Student: Which surface of this bacterial rRNA (guanine-N(2)-)-methyltransferase does the minibinder cover?

The target sequence: MCSPALHWILARFFLQHLPHDIEGEIVDLGCGNGVIGLQALEQNPQAEVLFVDESYMAVASSQLNVELNRPQDLACCQFRVNNVLSGFPSDRLHAVLCNPPFHQQHAVTDHLAWQMLRDAKRCLQYGGELRIVGNRHLGYHQKMKKLFGNCELVASNAKFVVLRSVKLR

The starting binder: DEEFREKLLELLKILFELAIEMLQILKNMKKGGNPNSPEDIKELKFLKIEFSSSVIDLIQFIIHHYFRKRNGDDDDDDDDRRRRR

In silico complex, binder last:
């Protein structure tokens, strides 16, 4: 588990820059305690949110978080333990939101980063978006631009960025 | 054990900071006489979600650590490690 303080600061920044008015399916990828997906429910009242994490405890935490804070939205949520988006249908999601785990080993981190990006692109419908928060030095901008053909800087501060790519083709 | 204490303290600091931020907003709303400031209400909503999420993190961190210790044999479950060799 990476530093709770770093993960919290990244999540806090991401919460301020989530999309609005999406209709359809949103995935909180690597959901952890589900705070990102929970806020997505608030800002996208016509969306369904899927909370996805490889950790059973994370998925249980996200479900509890929705139960406590937005019990009326439980019928619009799914909670899945999964390896990224393996096995999910192609071309269906309207948005994927991700606060990726921070890892020191570049080779392992780089492989996981590419898997996440490829899974997200595959599962997004055309016109759907991937939105990521991360450290500005991790190279996600170039990877997203290479994979999606576009990458918008939604927000930045001294350490972090929020990036957005749209599946156009 | 020292890693556990460090992470626990980080989680507690997050909760403490969030509580201070919420109390400051509530104090300002009470003194100002306008408890319906749209900006303050919006900020309180964010802080509530962050606080609730951080409490869940703390509880799950403690439970996860405790169950690992109650299984008693953290090092005696070497079968998983041997399979990687």
């Amino acid at each position: 588990m990476c530093s709770p303080a770093l993960h919290w600061i990244l999540a806090r920044f991401f919460l301020q820059h989530l999309p609005h008015d999406i209709e359809g399916e949103i995935v909180d990828l690597g959901c952890g305690n589900g705070v990102i997906g929970l806020q997505a429910l608030e800002q996208n009242p016509q969306a369904e949110v899927l909370f996805v994490d490889e950790s059973y405890m994370a998925v249980a935490s996200s479900q509890l978080n929705v139960e406590l804070n937005r019990p009326q939205d439980l019928a619009c949520c799914q909670f899945r333990v999964n390896n990224v988006l393996s096995g999910f249908p192609s071309d269906r999601l309207h948005a994927v939101l991700c606060n990726p785990p921070f890892h020191q080993q570049h080779a392992v981190t780089d492989h996981l980063a590419w898997q996440m990006l490829r899974d997200a692109k595959r599962c997004l419908q055309y016109g759907g978006e991937l939105r990521i928060v991360g450290n500005r030095h991790l190279g996600y901008h170039q990877k997203m631009k290479k994979l999606f053909g576009n990458c918008e800087l939604v927000a930045s501060n001294a350490k972090f960025v929020v990036l957005r790519s749209v599946k156009l083709r | 054990d020292e890693e556990f204490r460090e992470k626990l303290l980080e989680l507690l600091k997050i909760l403490f900071e969030l509580a201070i931020e919420m109390l400051q907003i509530l104090k300002n709303m009470k003194k100002g006489g306008n408890p319906n400031s749209p900006e303050d209400i919006k900020e309180l909503k964010f802080l509530k979600i962050e606080f609730s999420s951080s409490v869940i993190d703390l509880i799950q961190f403690i439970i996860h650590h405790y169950f690992r210790k109650r299984n008693g044999d953290d090092d005696d479950d070497d079968d998983d490690r041997r399979r990687r060799r």

Tutor: A mostly helical one. The binder's first helix lies over the target's Pro4, Trp8 and Arg12. Its second crosses the target's Leu15, Val35 and Leu38 and runs along the stretch from Met57 to Asn69. Every structure and outcome here is computed, and none is measured at the bench.

Student: What happens in the first trial, with p.Ile49Met, p.Ser52Thr and p.Arg85Ser?

Tutor: The calculation favors it over the start, so these edits form the new baseline. Binder Ile49 packed against the target's Leu38, while the longer, flexible methionine also reaches Val35 and Asn69, plausibly filling that patch better. Binder Thr52 gives up serine's hydrogen bond to target Asn69, and Ser85 in the tail only grazes the target. No edit can take sole credit.

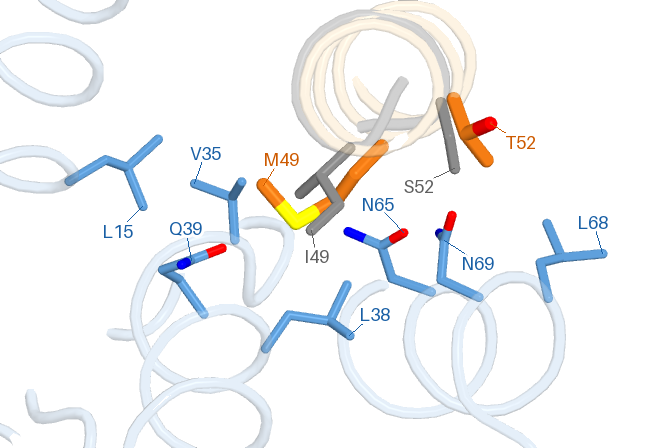
Binder edits p.Ile49Met and p.Ser52Thr near target Val35, Leu38 and Asn69, with old side chains gray, new ones orange and target residues blue. Here and below, any dashes link polar atoms that lie close in one sampled model; only those that persist from model to model count as bonds in the text.

Student: How about p.Glu17Asp with p.Gln60Lys?

Tutor: That scores far below the baseline, with no reliable placement of the binder. Its Glu17 only brushed the target's Trp8, but Gln60 lay against target Met57 and hydrogen-bonded to Ser61. Replacing that neutral amide with a long, charged side chain is the likelier problem.

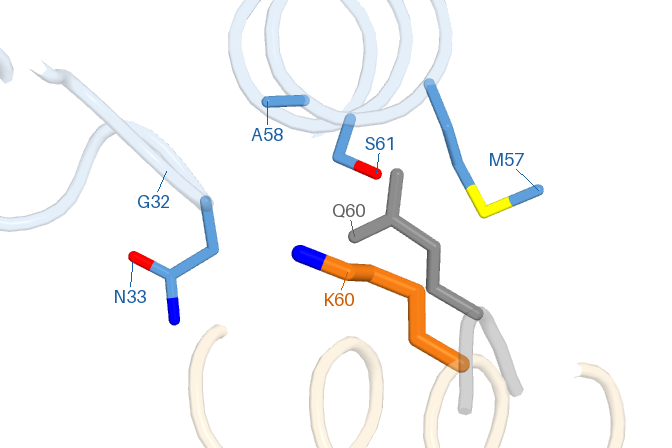
The edit p.Gln60Lys beside target Asn33, Met57 and Ser61.

Student: And p.Leu11Lys with p.Lys45Tyr?

Tutor: The pair is strongly disfavored, and the calculation settles on no pose. Binder Leu11 rested on the target's Pro4, a nonpolar ring with nothing to offer a charge. Binder Lys45 sat near the target's like-charged Arg70 but formed a salt bridge with Glu42, which tyrosine cannot do. Either edit could be responsible.

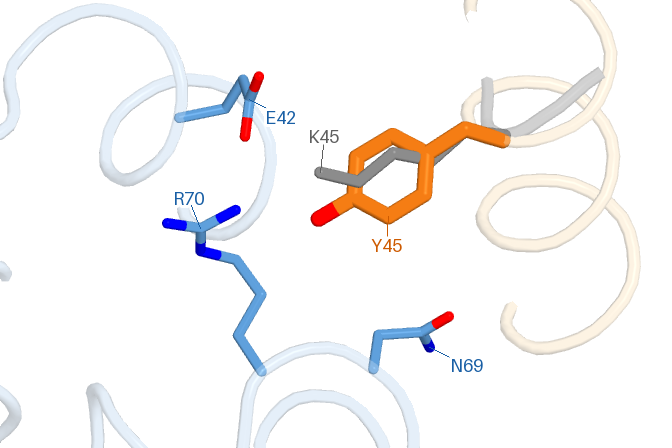
The edit p.Lys45Tyr, overlaid on the baseline pose near target Glu42 and Arg70.

Student: What do p.Ser53His and p.Ile56Leu do?

Tutor: They are expected to reduce affinity sharply, and the binding geometry becomes uncertain. The binder's small Ser53 fitted against target Val35 and hydrogen-bonded to Asn65, so a ring may lack room there. Binder Ile56 nestled among target Ser61, Leu64 and Asn65, where leucine's different branching might also matter.

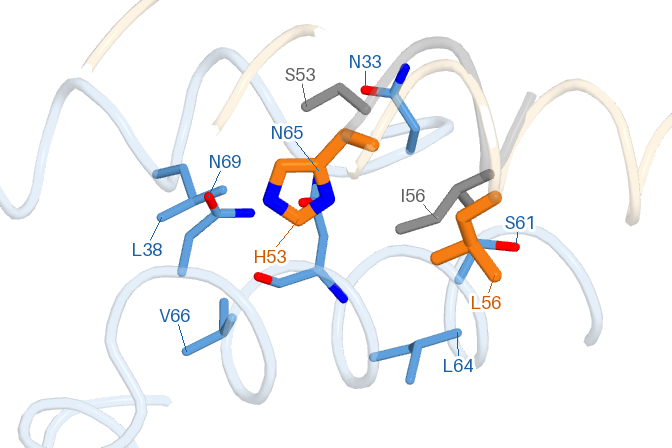
The edits p.Ser53His and p.Ile56Leu, overlaid on the baseline pose near target Asn33, Leu64 and Asn65.

Student: Suppose we combine p.Ile14Val and p.Met49Phe.

Tutor: The result scores far below the baseline and has no trustworthy pose. Valine shortens the binder side chain that met the target's Trp8. Phenylalanine puts a rigid ring where methionine lay along target Val35, Leu38 and Asn69. Both remain hydrophobic, which suggests that shape matters too.

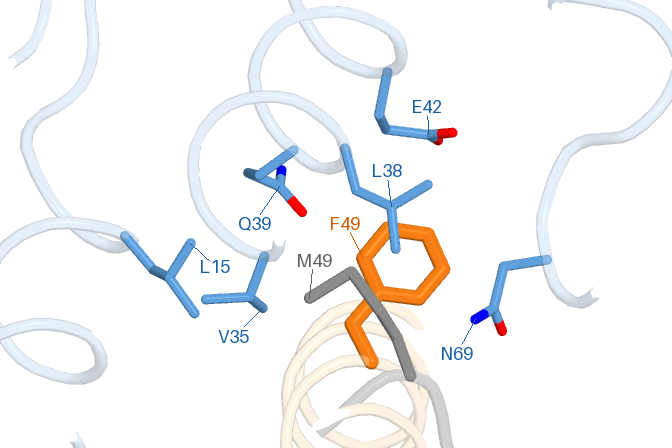
The edit p.Met49Phe among target Val35, Leu38 and Asn69.

Student: What of p.Ile14Leu, p.Glu21Ala and p.Asp57Arg?

Tutor: The calculation heavily disfavors them and cannot place the binder with confidence. Leucine reshapes the contact with target Trp8, and alanine removes the carboxylate that paired with target Arg12. Arginine reverses the charge and adds bulk where binder Asp57 hydrogen-bonded to target Asn33. Their shares of the damage can't be separated.

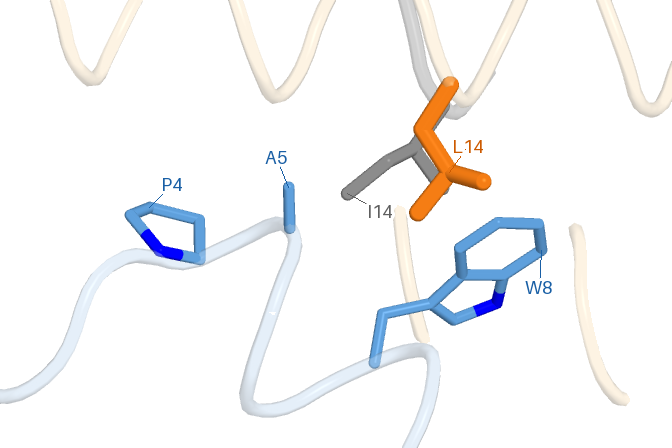
The edit p.Ile14Leu, overlaid on the baseline pose beside target Pro4, Ala5 and Trp8.

Student: Where do p.Leu11Phe and p.Gln60Asn lead?

Tutor: They are expected to enhance affinity, and both join the baseline. The partners stay the same: binder Phe11 covers target Pro4, while Asn60 keeps the contact with target Met57 and the hydrogen bond to Ser61. Aromatic rings often stack well on proline, and a shorter amide has less freedom to lose, so either might help. Elsewhere, binder Lys48 gains a hydrogen bond to target Asn69, and binder Glu50 gains one to target Trp8.

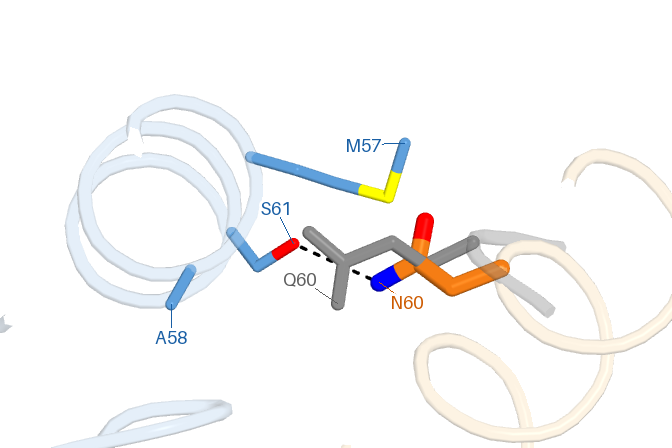
The edit p.Gln60Asn beside target Met57 and Ser61.

Student: How do p.Lys7Phe, p.Leu23Lys and p.Glu50Leu fare?

Tutor: They score below the baseline, and the binder shifts. Its Phe7 adds target Ser3 to the Pro4 contact that lysine had, while position 23 stays off the interface. Binder Leu50 still touches target Arg12 but forfeits glutamate's salt bridge to it and the hydrogen bond to Trp8. That lost polar pairing is a plausible cause.

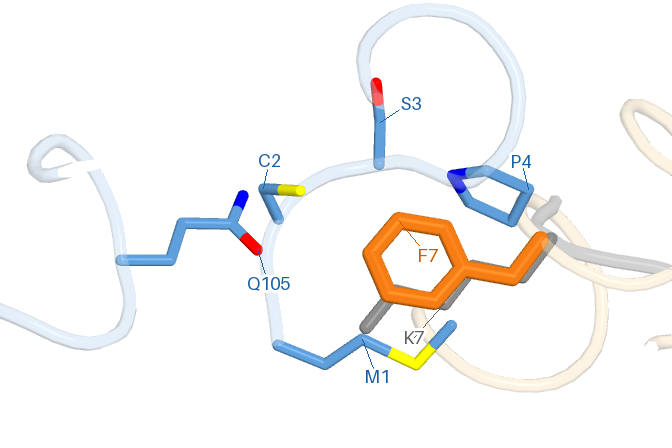
The edit p.Lys7Phe near target Met1, Ser3 and Pro4.

Student: What about p.Leu18Phe with p.Ile56Pro?

Tutor: A large reduction in affinity is expected. Binder Phe18 meets target Trp8 as leucine did, and Pro56 trades target Ser61 for Leu68. The pose moves, and binder Lys7 and Glu10 come off target Pro4. Proline lacks the backbone hydrogen a helix needs, so it may distort the second helix, though the larger ring at 18 could contribute.

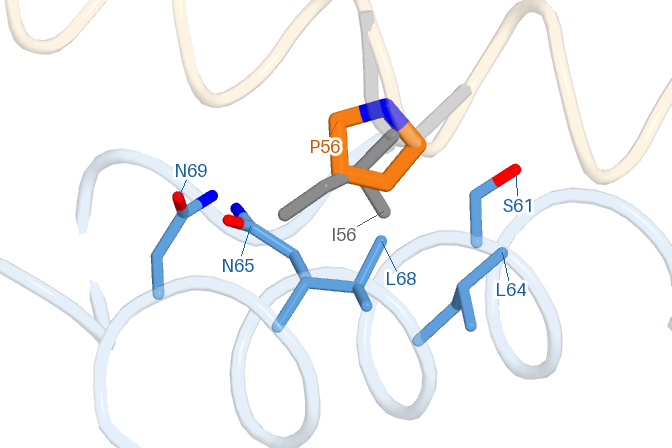
The edit p.Ile56Pro near target Leu64, Asn65 and Leu68, with the old binder overlaid on the new pose.

Student: And p.Leu18Phe alongside p.Phe11Met?

Tutor: This trial is strongly disfavored as well. Binder Met11 stays on target Pro4, and Phe18 spreads from target Trp8 to Arg12. The binder shifts, bringing its Ser53 and Ser54 against Trp8 while its Glu50 loses the hydrogen bond there. Both variants carrying Phe18 move, hinting that the ring crowds this spot, but neither isolates it.

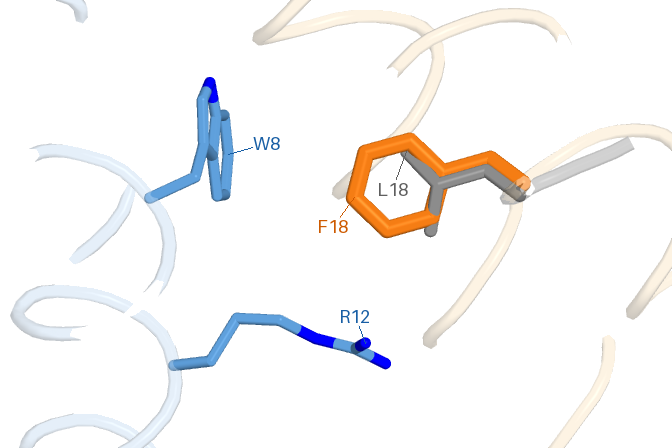
The edit p.Leu18Phe beside target Trp8 and Arg12.

Student: What comes of p.Asp79Lys and p.Arg82Ala?

Tutor: They score level with the baseline, which stays as it is. Both lie in the binder's charged tail. Asp79 only skimmed the target's Met1, and neither Arg82 nor the replacements hold a lasting contact, so there seems little to gain or lose.

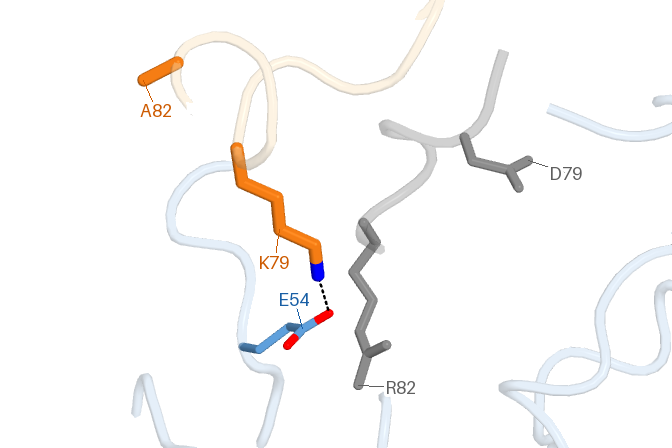
The edits p.Asp79Lys and p.Arg82Ala with target Glu54, the old binder overlaid on the new pose.

Student: How does the calculation treat p.Glu10Gln, p.Met49Gln and p.Arg83Tyr?

Tutor: It disfavors them by a wide margin and finds no dependable pose. Binder Glu10 touched target Pro4 and hydrogen-bonded to the backbone of Ala5, a bond a neutral amide may make less well. In this baseline, binder Met49 spans target Leu15, Val35, Leu38, Gln39 and Asn69, a largely greasy site probably ill suited to glutamine. Binder Arg83 hardly reached target Glu54, making it the weakest suspect.

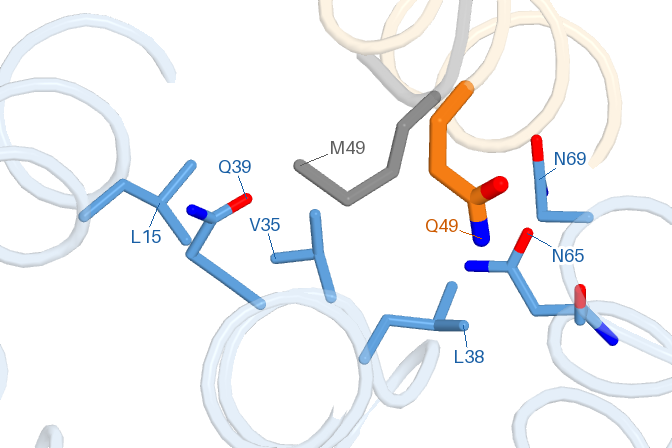
The edit p.Met49Gln, overlaid on the baseline pose among target Leu15, Val35 and Leu38.

Student: What about p.Arg81His and p.Arg84Phe?

Tutor: Predicted affinity is essentially unchanged, and the baseline stands. These binder tail positions make no persistent contact with the target before or after, so the new rings apparently find nothing to settle on.

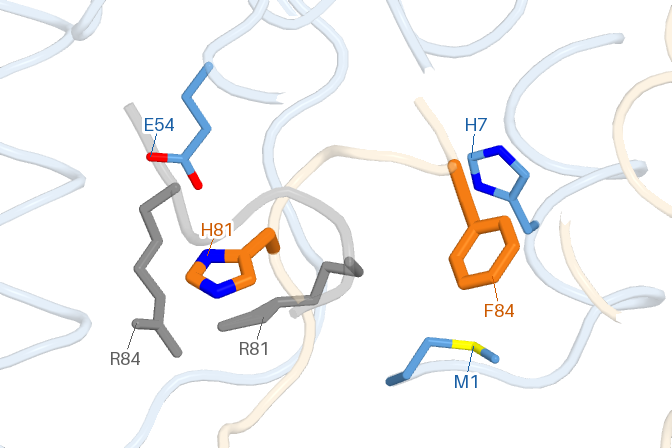
The edits p.Arg81His and p.Arg84Phe with target Met1, His7 and Glu54, the old binder overlaid on the new pose.

Student: What follows from p.Leu47Pro with p.Glu50Leu?

Tutor: The design scores far below the baseline, without a convincing pose. Binder Leu50 again gives up glutamate's polar links to target Trp8 and Arg12. Binder Leu47 scarcely touched Arg12, but it sits within the second helix. Since the earlier Leu50 variant kept a pose, a proline kink may explain the steeper fall.

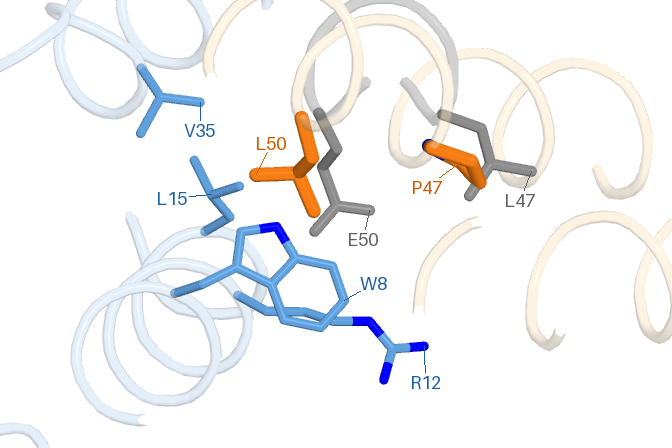
The edits p.Leu47Pro and p.Glu50Leu near target Trp8, Arg12 and Leu15.

Student: And p.Lys7Val with p.Glu21Leu?

Tutor: They are expected to reduce affinity greatly. Binder Val7 still touches target Pro4, but Leu21 loses the salt bridge to target Arg12 and finds no other partner. The pose shifts: binder Glu17 pairs with Arg12 instead, while Glu10 and Phe11 leave Pro4. Glu21 may therefore help hold the first helix in register.

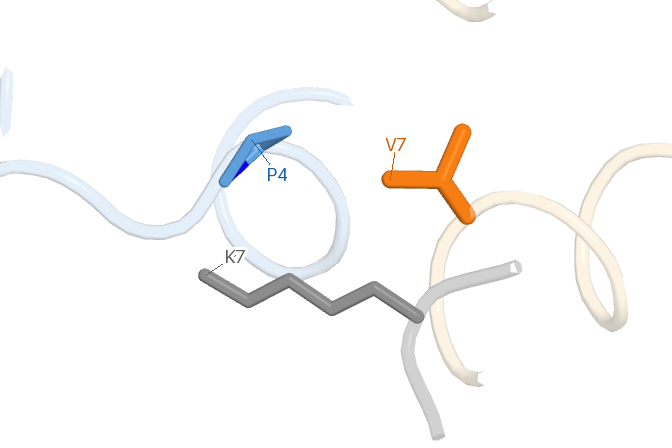
The edit p.Lys7Val beside target Pro4, with the old binder overlaid on the new pose.

Student: How do p.Phe46Trp, p.Glu50Tyr and p.Ser85Ile turn out?

Tutor: The calculation strongly disfavors the set and leaves the pose unresolved. Binder Phe46 lay on target Leu15 and Gln39, where tryptophan may be too large. One helical turn away, tyrosine adds more bulk and removes the charge that paired with target Arg12. Binder Ser85 had no regular partner and probably matters little.

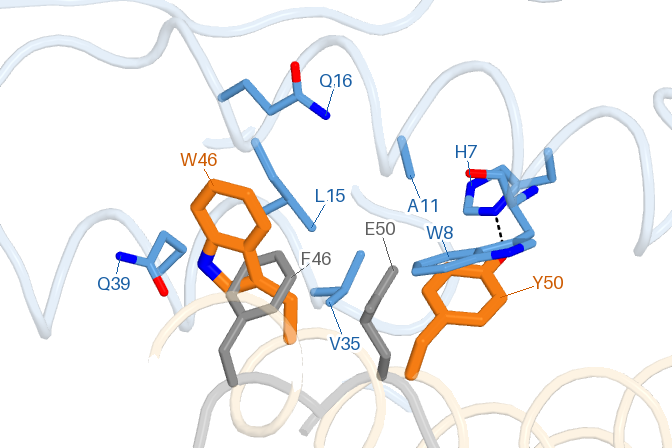
The edits p.Phe46Trp and p.Glu50Tyr near target Trp8, Leu15 and Gln39.

Student: What happens when p.Phe11Met is paired with p.Met49Phe?

Tutor: That scores below the baseline. Binder Met11 keeps the contact with target Pro4. Binder Phe49 retains target Leu38, Gln39 and Asn69 but leaves Leu15 and Val35 for the charged Glu42 and Arg70. The pose shifts, and binder Ser53 loses its backbone hydrogen bond to target Asn33. The ring seems a poorer fit than methionine, although losing Phe11 may also count.

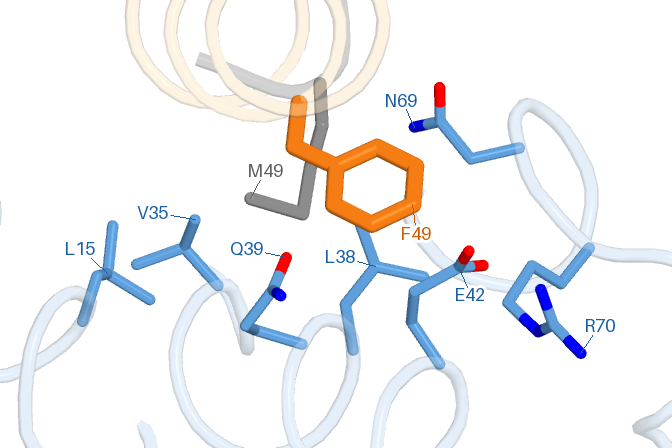
The edit p.Met49Phe among target Val35, Leu38, Glu42 and Arg70.

Student: And p.Glu17Asp with p.Ser85Arg?

Tutor: They score about the same as the baseline and are not kept. Binder Asp17 loses a faint touch on target Trp8, and position 85 remains free. Binder Glu50's hydrogen bond to Trp8 also disappears, so it may be dispensable. In hindsight, this points to p.Gln60Lys as the earlier problem and to positions 49 and 52 for the first gain, though the baseline has since changed.

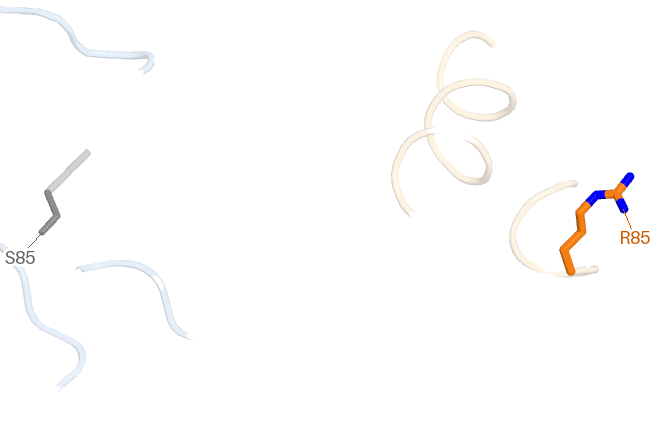
The edit p.Ser85Arg, with the old binder overlaid on the new pose and no target residue close enough to draw.

Student: Which design is best overall?

Tutor: The one carrying p.Leu11Phe, p.Ile49Met, p.Ser52Thr, p.Gln60Asn and p.Arg85Ser. It scores far above the start, with a confidently predicted interface.

Its sequence: DEEFREKLLEFLKILFELAIEMLQILKNMKKGGNPNSPEDIKELKFLKMEFTSSVIDLINFIIHHYFRKRNGDDDDDDDDRRRRS

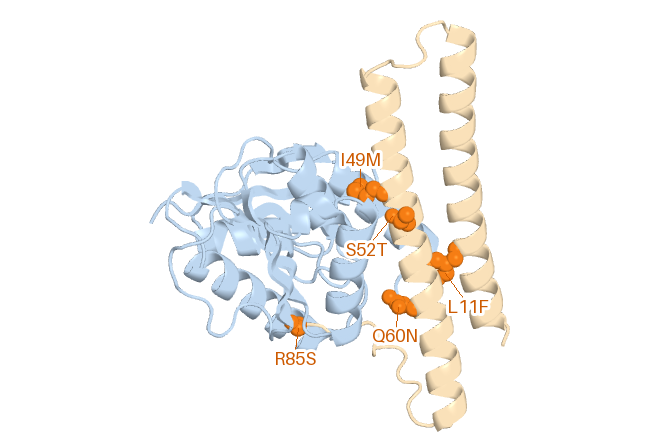
The whole final complex, with the target pale blue, the binder pale orange and side chains that differ from the start as orange spheres.

Student: So what does this target want from a binder?

Tutor: The predictions favor closely fitted nonpolar side chains flanked by polar partners, though these edits all came in groups, so each preference is an inference. On the binder's first helix, Phe11, Ile14 and Leu18 cover the target's Pro4 and Trp8. On the second, Phe46 and the flexible Met49 cover the patch around target Leu15, Val35 and Leu38, and Ile56 meets target Leu64.

Around these, the predictions favor binder carboxylates at 21 and 50 for target Arg12, at 10 for the Ala5 backbone and at 57 for Asn33. Binder Lys45 pairs with target Glu42. Small polar residues suit the rest: binder Thr52, which in this design hydrogen-bonds to target Asn65 and Asn69, Ser53 facing Asn65, and Asn60 facing Ser61.

They argue against prolines in the second helix, bulkier rings at binder positions 18, 46, 49 and 53, positive charges at 11, 57 and 60, and stripping away the acids that face target Arg12. The binder's tail appears to matter little.